Antibody variants against a BolA family transcriptional regulator

The target is a BolA family transcriptional regulator, with this sequence: MSKTGEKRQGDPGADPGAELRRRLEAALRPCRLEVLDEGHLHLGHAAAGRGHYRVRIVAEAFRGLPPLERHRRVYAAAGDLLPGRIHALAVEARSPEEA

The starting antibody Fv, numbered sequentially along each chain, is: VH: QVQLVQSGAEVKKPGSSVKVSCKASGGGFSDYKMHWVRQAPGQGLEWMGEIFAELDTTDYNQRFKGRVTITADESTSTAYMELSSLRSEDTAVYYCARDGDGSQIAVFPIWGQGTLVTVSS VL: DIVMTQTPLSLSVTPGQPASISCRSSQSLLDGIGFTDLHWYLQKPGQSPQLLIYEVSKRFSGVPDRFSGSGSGTDFTLKISRVEAEDVGVYYCMQSIVFPYTFGQGTKLEIK

Predicted starting complex, target first:
Amino acid sequence: MSKTGEKRQGDPGADPGAELRRRLEAALRPCRLEVLDEGHLHLGHAAAGRGHYRVRIVAEAFRGLPPLERHRRVYAAAGDLLPGRIHALAVEARSPEEA
Amino acid sequence: QVQLVQSGAEVKKPGSSVKVSCKASGGGFSDYKMHWVRQAPGQGLEWMGEIFAELDTTDYNQRFKGRVTITADESTSTAYMELSSLRSEDTAVYYCARDGDGSQIAVFPIWGQGTLVTVSS
Amino acid sequence: DIVMTQTPLSLSVTPGQPASISCRSSQSLLDGIGFTDLHWYLQKPGQSPQLLIYEVSKRFSGVPDRFSGSGSGTDFTLKISRVEAEDVGVYYCMQSIVFPYTFGQGTKLEIK
Repeated sequence: MSKTGEKRQGDPGADPGAELRRRLEAALRPCRLEVLDEGHLHLGHAAAGRGHYRVRIVAEAFRGLPPLERHRRVYAAAGDLLPGRIHALAVEARSPEEA
Repeated sequence: QVQLVQSGAEVKKPGSSVKVSCKASGGGFSDYKMHWVRQAPGQGLEWMGEIFAELDTTDYNQRFKGRVTITADESTSTAYMELSSLRSEDTAVYYCARDGDGSQIAVFPIWGQGTLVTVSS
Repeated sequence: DIVMTQTPLSLSVTPGQPASISCRSSQSLLDGIGFTDLHWYLQKPGQSPQLLIYEVSKRFSGVPDRFSGSGSGTDFTLKISRVEAEDVGVYYCMQSIVFPYTFGQGTKLEIK
């Protein structure tokens, strides 16, 4: 028995960050993507890696969209990960011509 | 054209609080983050925190832990910064600044005129 | 916190001559998608700061082409090819890669 008593605890699908990356890739087809676990920057969230993430993303889908619409598209891609598995999501979203 | 107009100068005693307002005109208030930056006399610039009003999300410089509260009122296109438990070293000009494009990168092309807060006994 | 160190802290320039300001960061400002979040501001006497250069080398709208930025990683430079009287003020670099966002201590430019 490794450190986990659960058979699928190490499954990449159980990691909110890895799942967020997969969903963003599928929904937005980004040309550049970084997903960062920022749990350590927020004291009330002792379960680091589960609550607070930052997304840096470049995607054609953002062309001509104002910040709120870009944010909403990232949130829509995250889907049911919020608010259950992710408590907060900071977004830096560019279109390719802004890169 | 976007303008950020801040409330007037204030003189405060140590231990009190101050609330500075920043009214945006020209549209788009809820589409962009608003930031607060201060400058003590003869000193450099210090980032205090940010708010994305539509989503009511805030982040603060931990240096001000527990003393800064940033809020927004979308109906009046106004952001607020409240600093509590004032000390003499909080004497500064306080600026609001808005990010400038859809990327939500903290690049401040638009600044308010500044609000002088003087803390003296 | 990322410390931003500017040199020189003050410089005095004859009109028409070049000026160069250095900014060094205590950590790389290159993010995970290939952007460098280093920006330059000018605060003219009695005014709010104004954006000059963003992301190392991109001139903000309306900024004269005598202003240019360069650098990478931890070392950055703002250059003014021919200083004019309107360039007087304090220049700041700023990083926005991680919280808290931090500024350099400033470089005061004067005309002699």

All structures and binding changes described here are computational predictions, not measurements.

The first mutant, heavy-chain Asp59His, performs about the same in silico as the starting design, which remains the parent sequence. The aspartate in CDR-H2 only grazes target His42, whereas histidine rests against target Ala90. Other contacts form, including heavy-chain Leu55 with target Leu68, but packing on target Arg94 and Val58 is reduced, so the gains and losses may cancel.

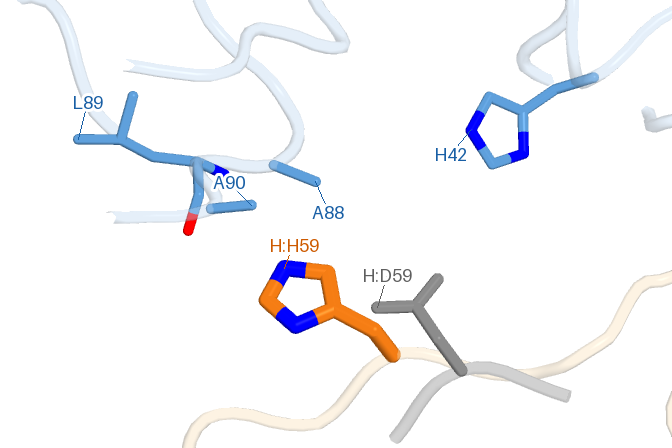
Heavy-chain Asp59His, with the old side chain in gray, the new one in orange and target His42, Ala88, Leu89 and Ala90 in blue. Dashes in these pictures mark polar contacts in a single prediction; some don't hold up in repeat predictions, and the text doesn't count them.

Light-chain Phe35Asn leaves predicted binding essentially unchanged and is not kept. The CDR-L1 phenylalanine lies against target Val58, Arg94 and Ala99, while the smaller asparagine just reaches the last two. New contacts elsewhere may compensate: heavy-chain Gln104 hydrogen-bonds to target His71, and light-chain Asp37 forms a salt bridge with target Arg56.

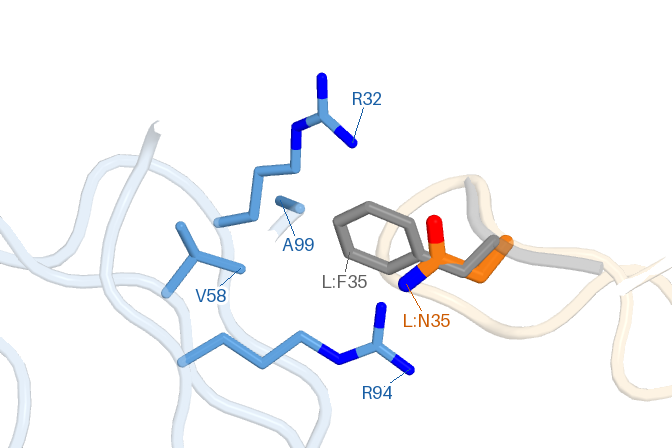
Light-chain Phe35Asn beside target Arg32, Val58, Arg94 and Ala99.

Heavy-chain Gly102Gln ties with the parent sequence in silico and is set aside. This CDR-H3 glycine brushes target Pro67, and glutamine finds no lasting partner, so the longer side chain appears to add nothing.

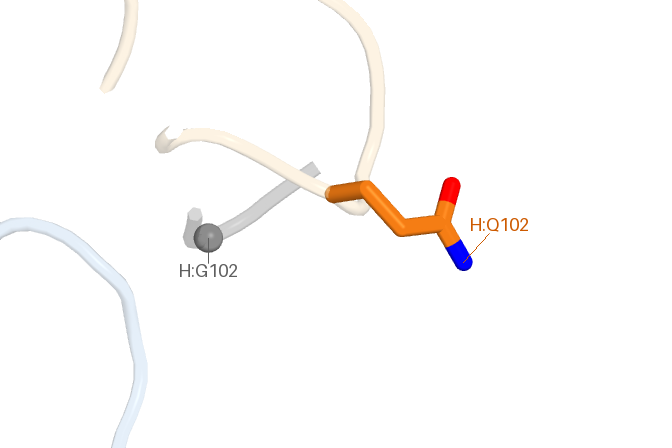
Heavy-chain Gly102Gln, with the old binder laid onto the new pose and no target residue near enough to draw.

Light-chain Gly34Gln is predicted to diminish binding. The glycine sits in CDR-L1, just within reach of target Arg32, and the mutant cannot be placed reliably on the target. Its neighbours, light-chain Gly32 and Ile33, both make backbone hydrogen bonds to a target strand, so glycine may permit the loop shape they need.

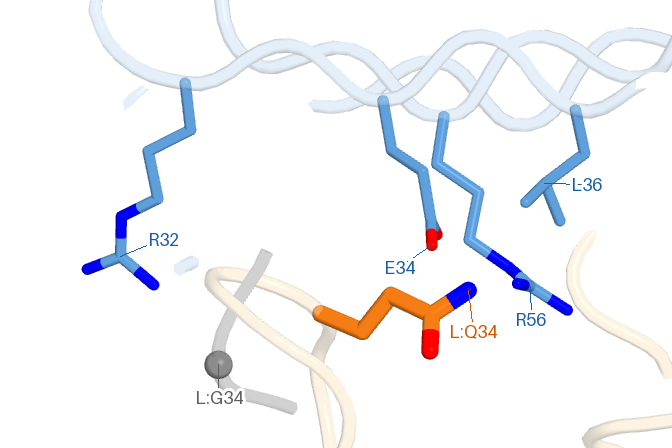
Light-chain Gly34Gln laid onto the earlier design's pose, with target Arg32, Glu34, Leu36 and Arg56.

The light-chain Phe35Tyr mutant underperforms in silico. Tyrosine adds only a hydroxyl to the ring that meets target Val58, Arg94 and Ala99, yet the binding arrangement becomes uncertain. Since the smaller asparagine is tolerated, limited room at the ring's tip is a plausible explanation.

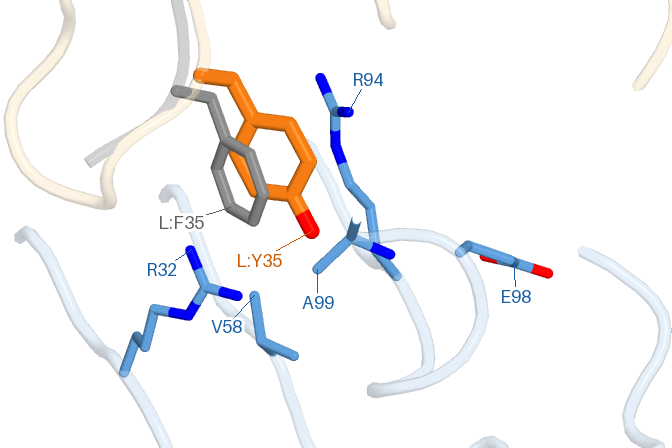
Light-chain Phe35Tyr among target Arg32, Val58, Arg94, Glu98 and Ala99.

With heavy-chain Ser30Thr, predicted binding holds steady and the parent sequence stays as it is. Neither residue makes a stable target contact from this CDR-H1 position. Heavy-chain Gln104 picks up packing against target His71, without evident benefit.

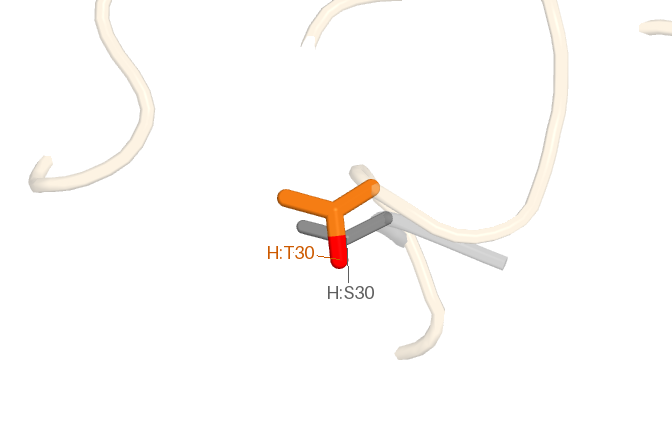
Heavy-chain Ser30Thr, with no target residue close enough to show.

Light-chain Phe35Trp is predicted to diminish binding sharply. Phenylalanine's fit against target Val58, Arg94 and Ala99 gives way to a complex too uncertain to read contacts from. Tryptophan is bulkier than tyrosine and fares worse, which supports the idea of a size limit here.

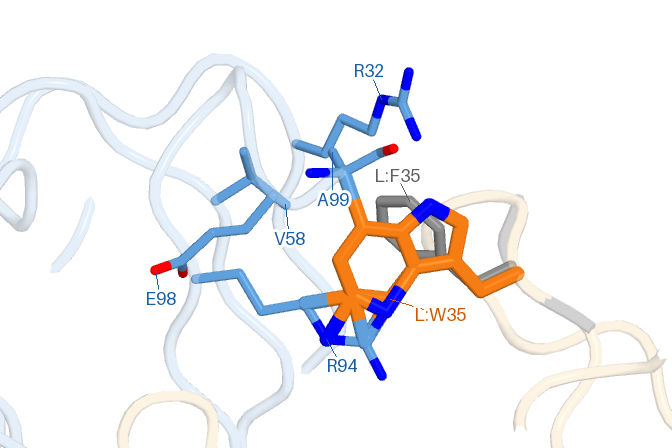
Light-chain Phe35Trp with target Arg32, Val58, Arg94, Glu98 and Ala99.

Heavy-chain Glu54Gly outperforms the parent sequence by a wide margin in silico. The CDR-H2 glutamate leans on Leu68 in a target helix, whereas glycine only skims target Leu68 and Arg72. The antibody shifts, bringing heavy-chain Phe52 onto target Pro67 and heavy-chain Leu55 onto target Leu68, while heavy-chain Ile105 loses its packing on target Arg94. Removing a charged side chain from this nonpolar patch probably lets better-suited hydrophobic neighbours settle against it. This mutant becomes the parent sequence.

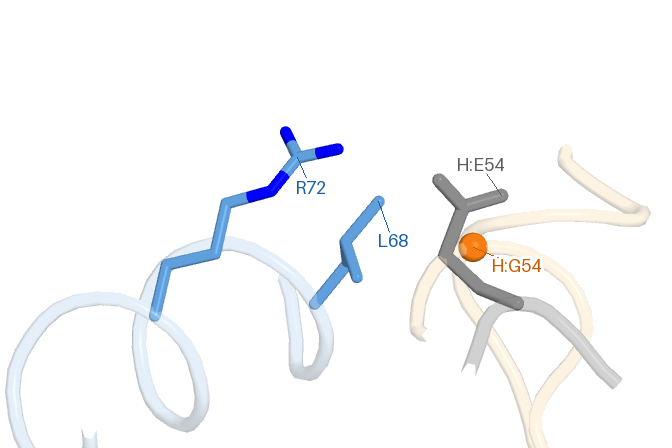
Heavy-chain Glu54Gly next to target Leu68 and Arg72.

At the same position, heavy-chain Gly54Val underperforms heavily in silico. Valine makes fuller contact with target Leu68 than glycine does, but heavy-chain Phe52 comes away from both Pro67 and Leu68 of the target. New contacts from heavy-chain Ser103 and Gln104 do not make up the difference. Because nonpolar valine and charged glutamate both trail glycine, side-chain bulk or backbone freedom seems to matter more than charge alone.

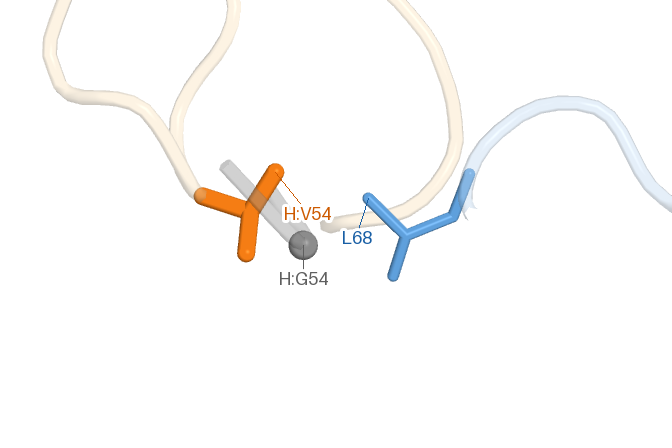
Heavy-chain Gly54Val against target Leu68.

Light-chain Gly32Lys is expected to diminish binding. The CDR-L1 glycine hydrogen-bonds through its backbone to target Glu34, and lysine exchanges that bond for simple packing on the same residue. Opposite charges might look attractive here, but no salt bridge forms, and the lost backbone bond is the likely cost.

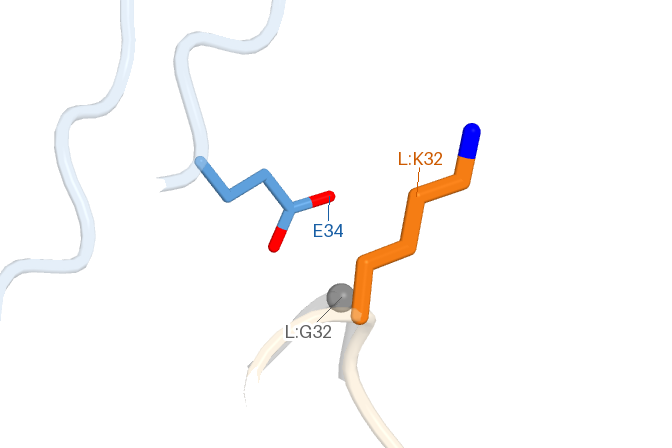
Light-chain Gly32Lys alongside target Glu34.

Heavy-chain Gly54Ser underperforms the parent sequence in silico. Serine presses on target Leu68 where glycine hardly reaches it, and heavy-chain Asp31 loses its own contact with that leucine. Heavy-chain Leu55 also leaves target Tyr75, and the CDR-H3 contacts rearrange. The penalty is smaller than for valine, suggesting that even a small side chain interferes with the fit against the helix.

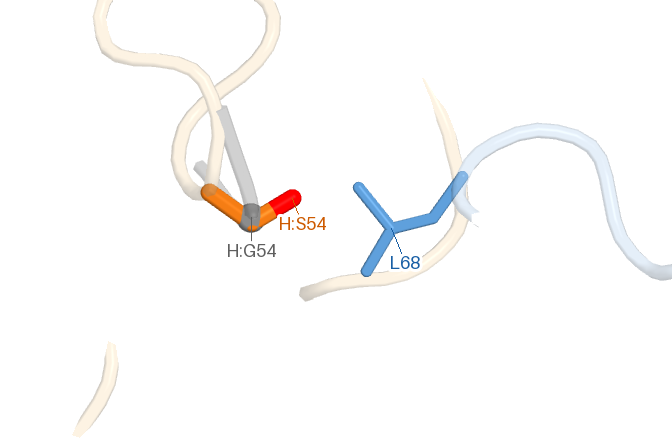
Heavy-chain Gly54Ser with target Leu68.

Light-chain Phe35Asp is predicted to diminish binding. Aspartate trades the ring's packing on target Val58, Arg94 and Ala99 for salt bridges with target Arg32 and Arg94. The light chain also gains polar contacts with target Arg56, but heavy-chain Asp31 and Phe52 lose their packing on target Leu68 and Pro67, respectively. The new ion pairs may not repay those losses and the cost of stripping water from a carboxylate.

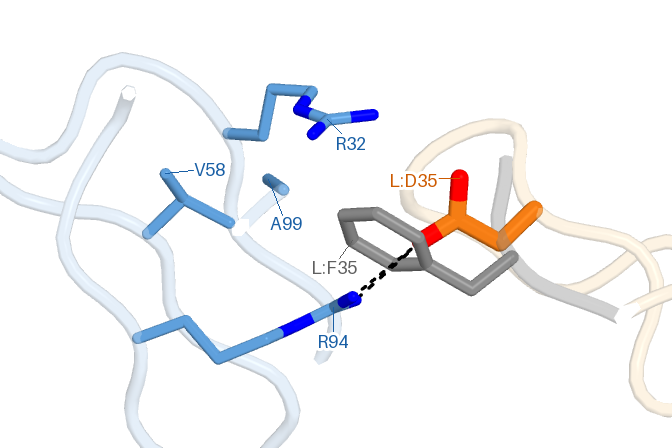
Light-chain Phe35Asp near target Arg32, Val58, Arg94 and Ala99.

Heavy-chain Ser103Ala makes no appreciable difference to predicted binding and is not carried forward. Both residues sit in CDR-H3 at the edge of contact with target Arg94 and Glu98, so the serine hydroxyl appears dispensable.

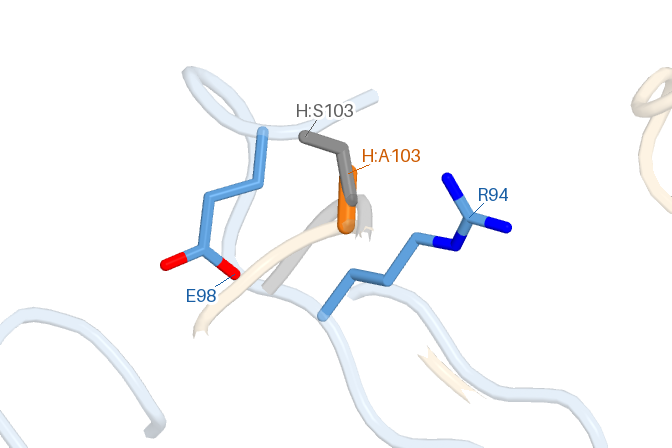
Heavy-chain Ser103Ala beside target Arg94 and Glu98.

Light-chain Val98Gln is predicted to boost binding. Valine in CDR-L3 makes only a glancing contact with target Glu38, while glutamine lies against target Leu41. The benefit probably comes from reach, since glutamine's methylene groups can meet a leucine even though its tip is polar. The edit joins heavy-chain Glu54Gly in the parent sequence.

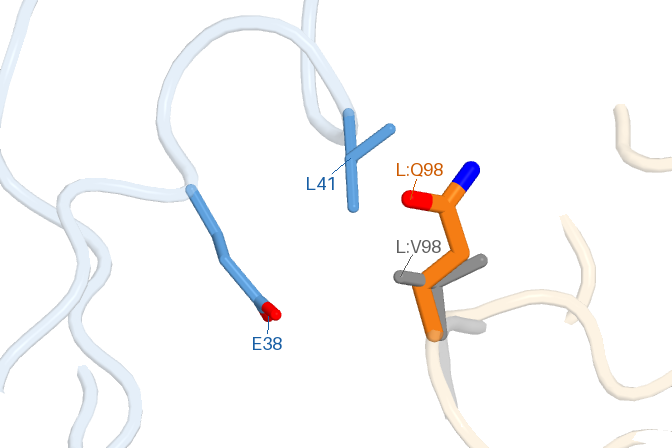
Light-chain Val98Gln with target Glu38 and Leu41.

On that background, light-chain Phe35Glu underperforms in silico. Glutamate preserves the packing on target Arg94 and Ala99 and adds a salt bridge with target Arg32. However, heavy-chain Asp31 loses its backbone hydrogen bond with target Leu68, and light-chain Ile33 no longer rests on target Glu34. As with aspartate, a local ion pair comes with losses elsewhere, hinting that an acid here disturbs the wider fit.

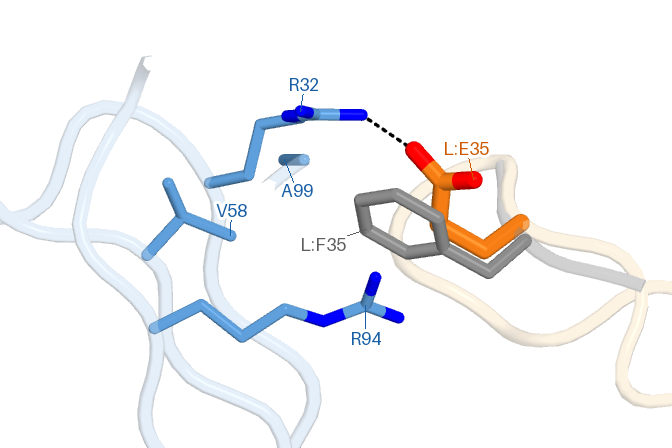
Light-chain Phe35Glu among target Arg32, Val58, Arg94 and Ala99.

The heavy-chain Ala106Asn mutant outperforms the parent sequence in silico and takes its place. Alanine at this CDR-H3 position has no consistent target contact, and asparagine only just reaches target Arg54 and Glu92. A neutral amide could suit that charged surface, but such faint contacts do not explain the gain.

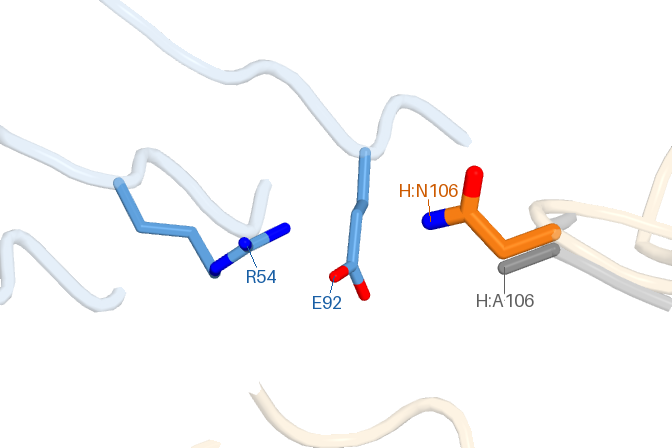
Heavy-chain Ala106Asn near target Arg54 and Glu92.

One position earlier, heavy-chain Ile105Tyr is predicted to diminish binding. Isoleucine lies across Glu92 and Arg94 on a target strand. Tyrosine keeps the Glu92 contact, meets target Ala93 and hydrogen-bonds to its backbone, but leaves target Arg94 to heavy-chain Ser103. Light-chain Lys58 also ends up near that arginine, so altered packing and repulsion between positive charges may outweigh the new bond.

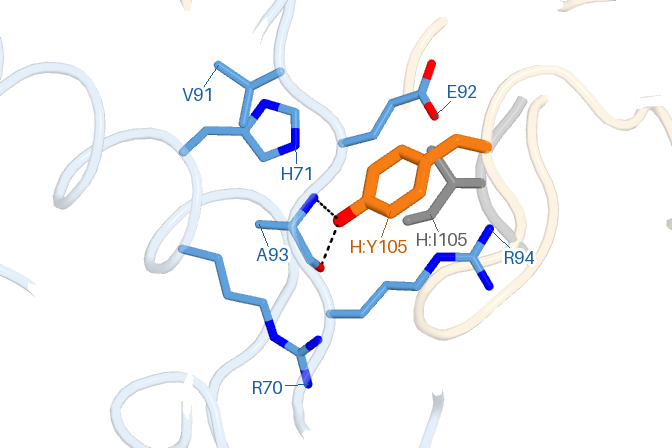
Heavy-chain Ile105Tyr with target Arg70, His71, Val91, Glu92, Ala93 and Arg94.

Light-chain Ile97Leu matches the parent sequence in silico and is not adopted. Either residue makes a backbone hydrogen bond from CDR-L3 to target Arg56, which is presumably why exchanging two similar side chains matters so little.

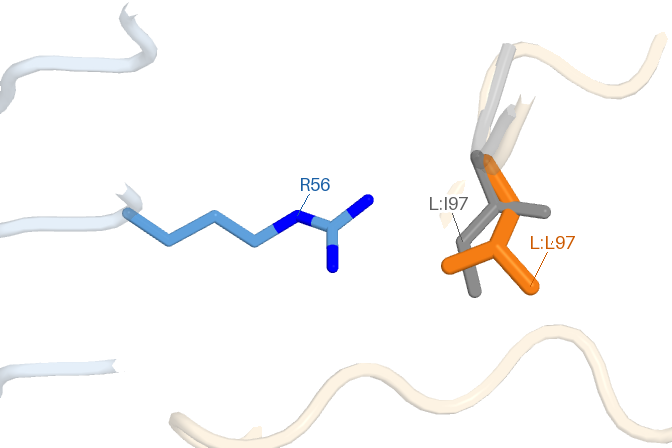
Light-chain Ile97Leu next to target Arg56.

The best design overall combines heavy-chain Glu54Gly/Ala106Asn with light-chain Val98Gln. It far outperforms the starting design in silico, and its interface is predicted with confidence.

Its sequence is: VH: QVQLVQSGAEVKKPGSSVKVSCKASGGGFSDYKMHWVRQAPGQGLEWMGEIFAGLDTTDYNQRFKGRVTITADESTSTAYMELSSLRSEDTAVYYCARDGDGSQINVFPIWGQGTLVTVSS VL: DIVMTQTPLSLSVTPGQPASISCRSSQSLLDGIGFTDLHWYLQKPGQSPQLLIYEVSKRFSGVPDRFSGSGSGTDFTLKISRVEAEDVGVYYCMQSIQFPYTFGQGTKLEIK

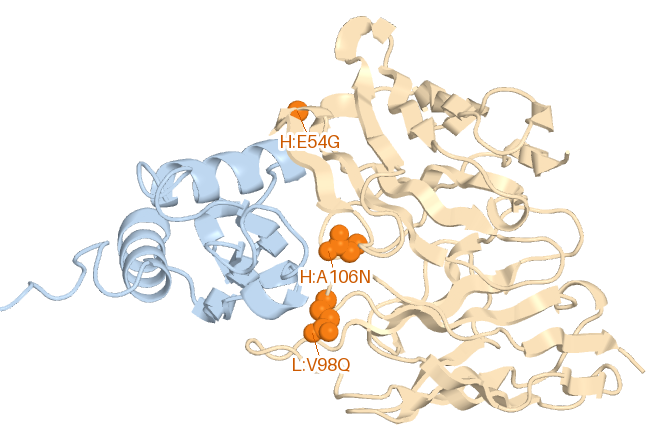
The whole final complex, with the target in pale blue, the binder in pale orange and the side chains that differ from the start as orange spheres.

The predictions favor a binder that holds both the target's helical patch and its strands. On the helix, heavy-chain Phe52 and Leu55 supply aromatic and aliphatic packing over target Pro67, Leu68 and His71, supported by heavy-chain Asp31 and Tyr32. Glycine is preferred at heavy-chain position 54, apparently because it leaves room for those neighbours.

On the strands, the favored design keeps light-chain Gly32 and Gly34 around a hydrophobic Ile33, with backbone hydrogen bonds to target Arg32 and Glu34. Light-chain Asp31 and Glu55 provide acidic partners for target Arg56 and Arg94, and heavy-chain Ile105 spans target Glu92 and Arg94. Light-chain Phe35 covers target Val58, Arg94 and Ala99, though asparagine does about as well in the starting background. Neutral amides are favored at light-chain position 98, where glutamine reaches target Leu41, and at heavy-chain position 106, where asparagine helps for less obvious reasons.

The same predictions argue against glutamate, valine or serine at heavy-chain position 54, long side chains in place of the two CDR-L1 glycines, larger rings or acids at light-chain position 35, and tyrosine at heavy-chain position 105. They give little reason to add a salt bridge or hydrogen bond at the expense of the existing fit.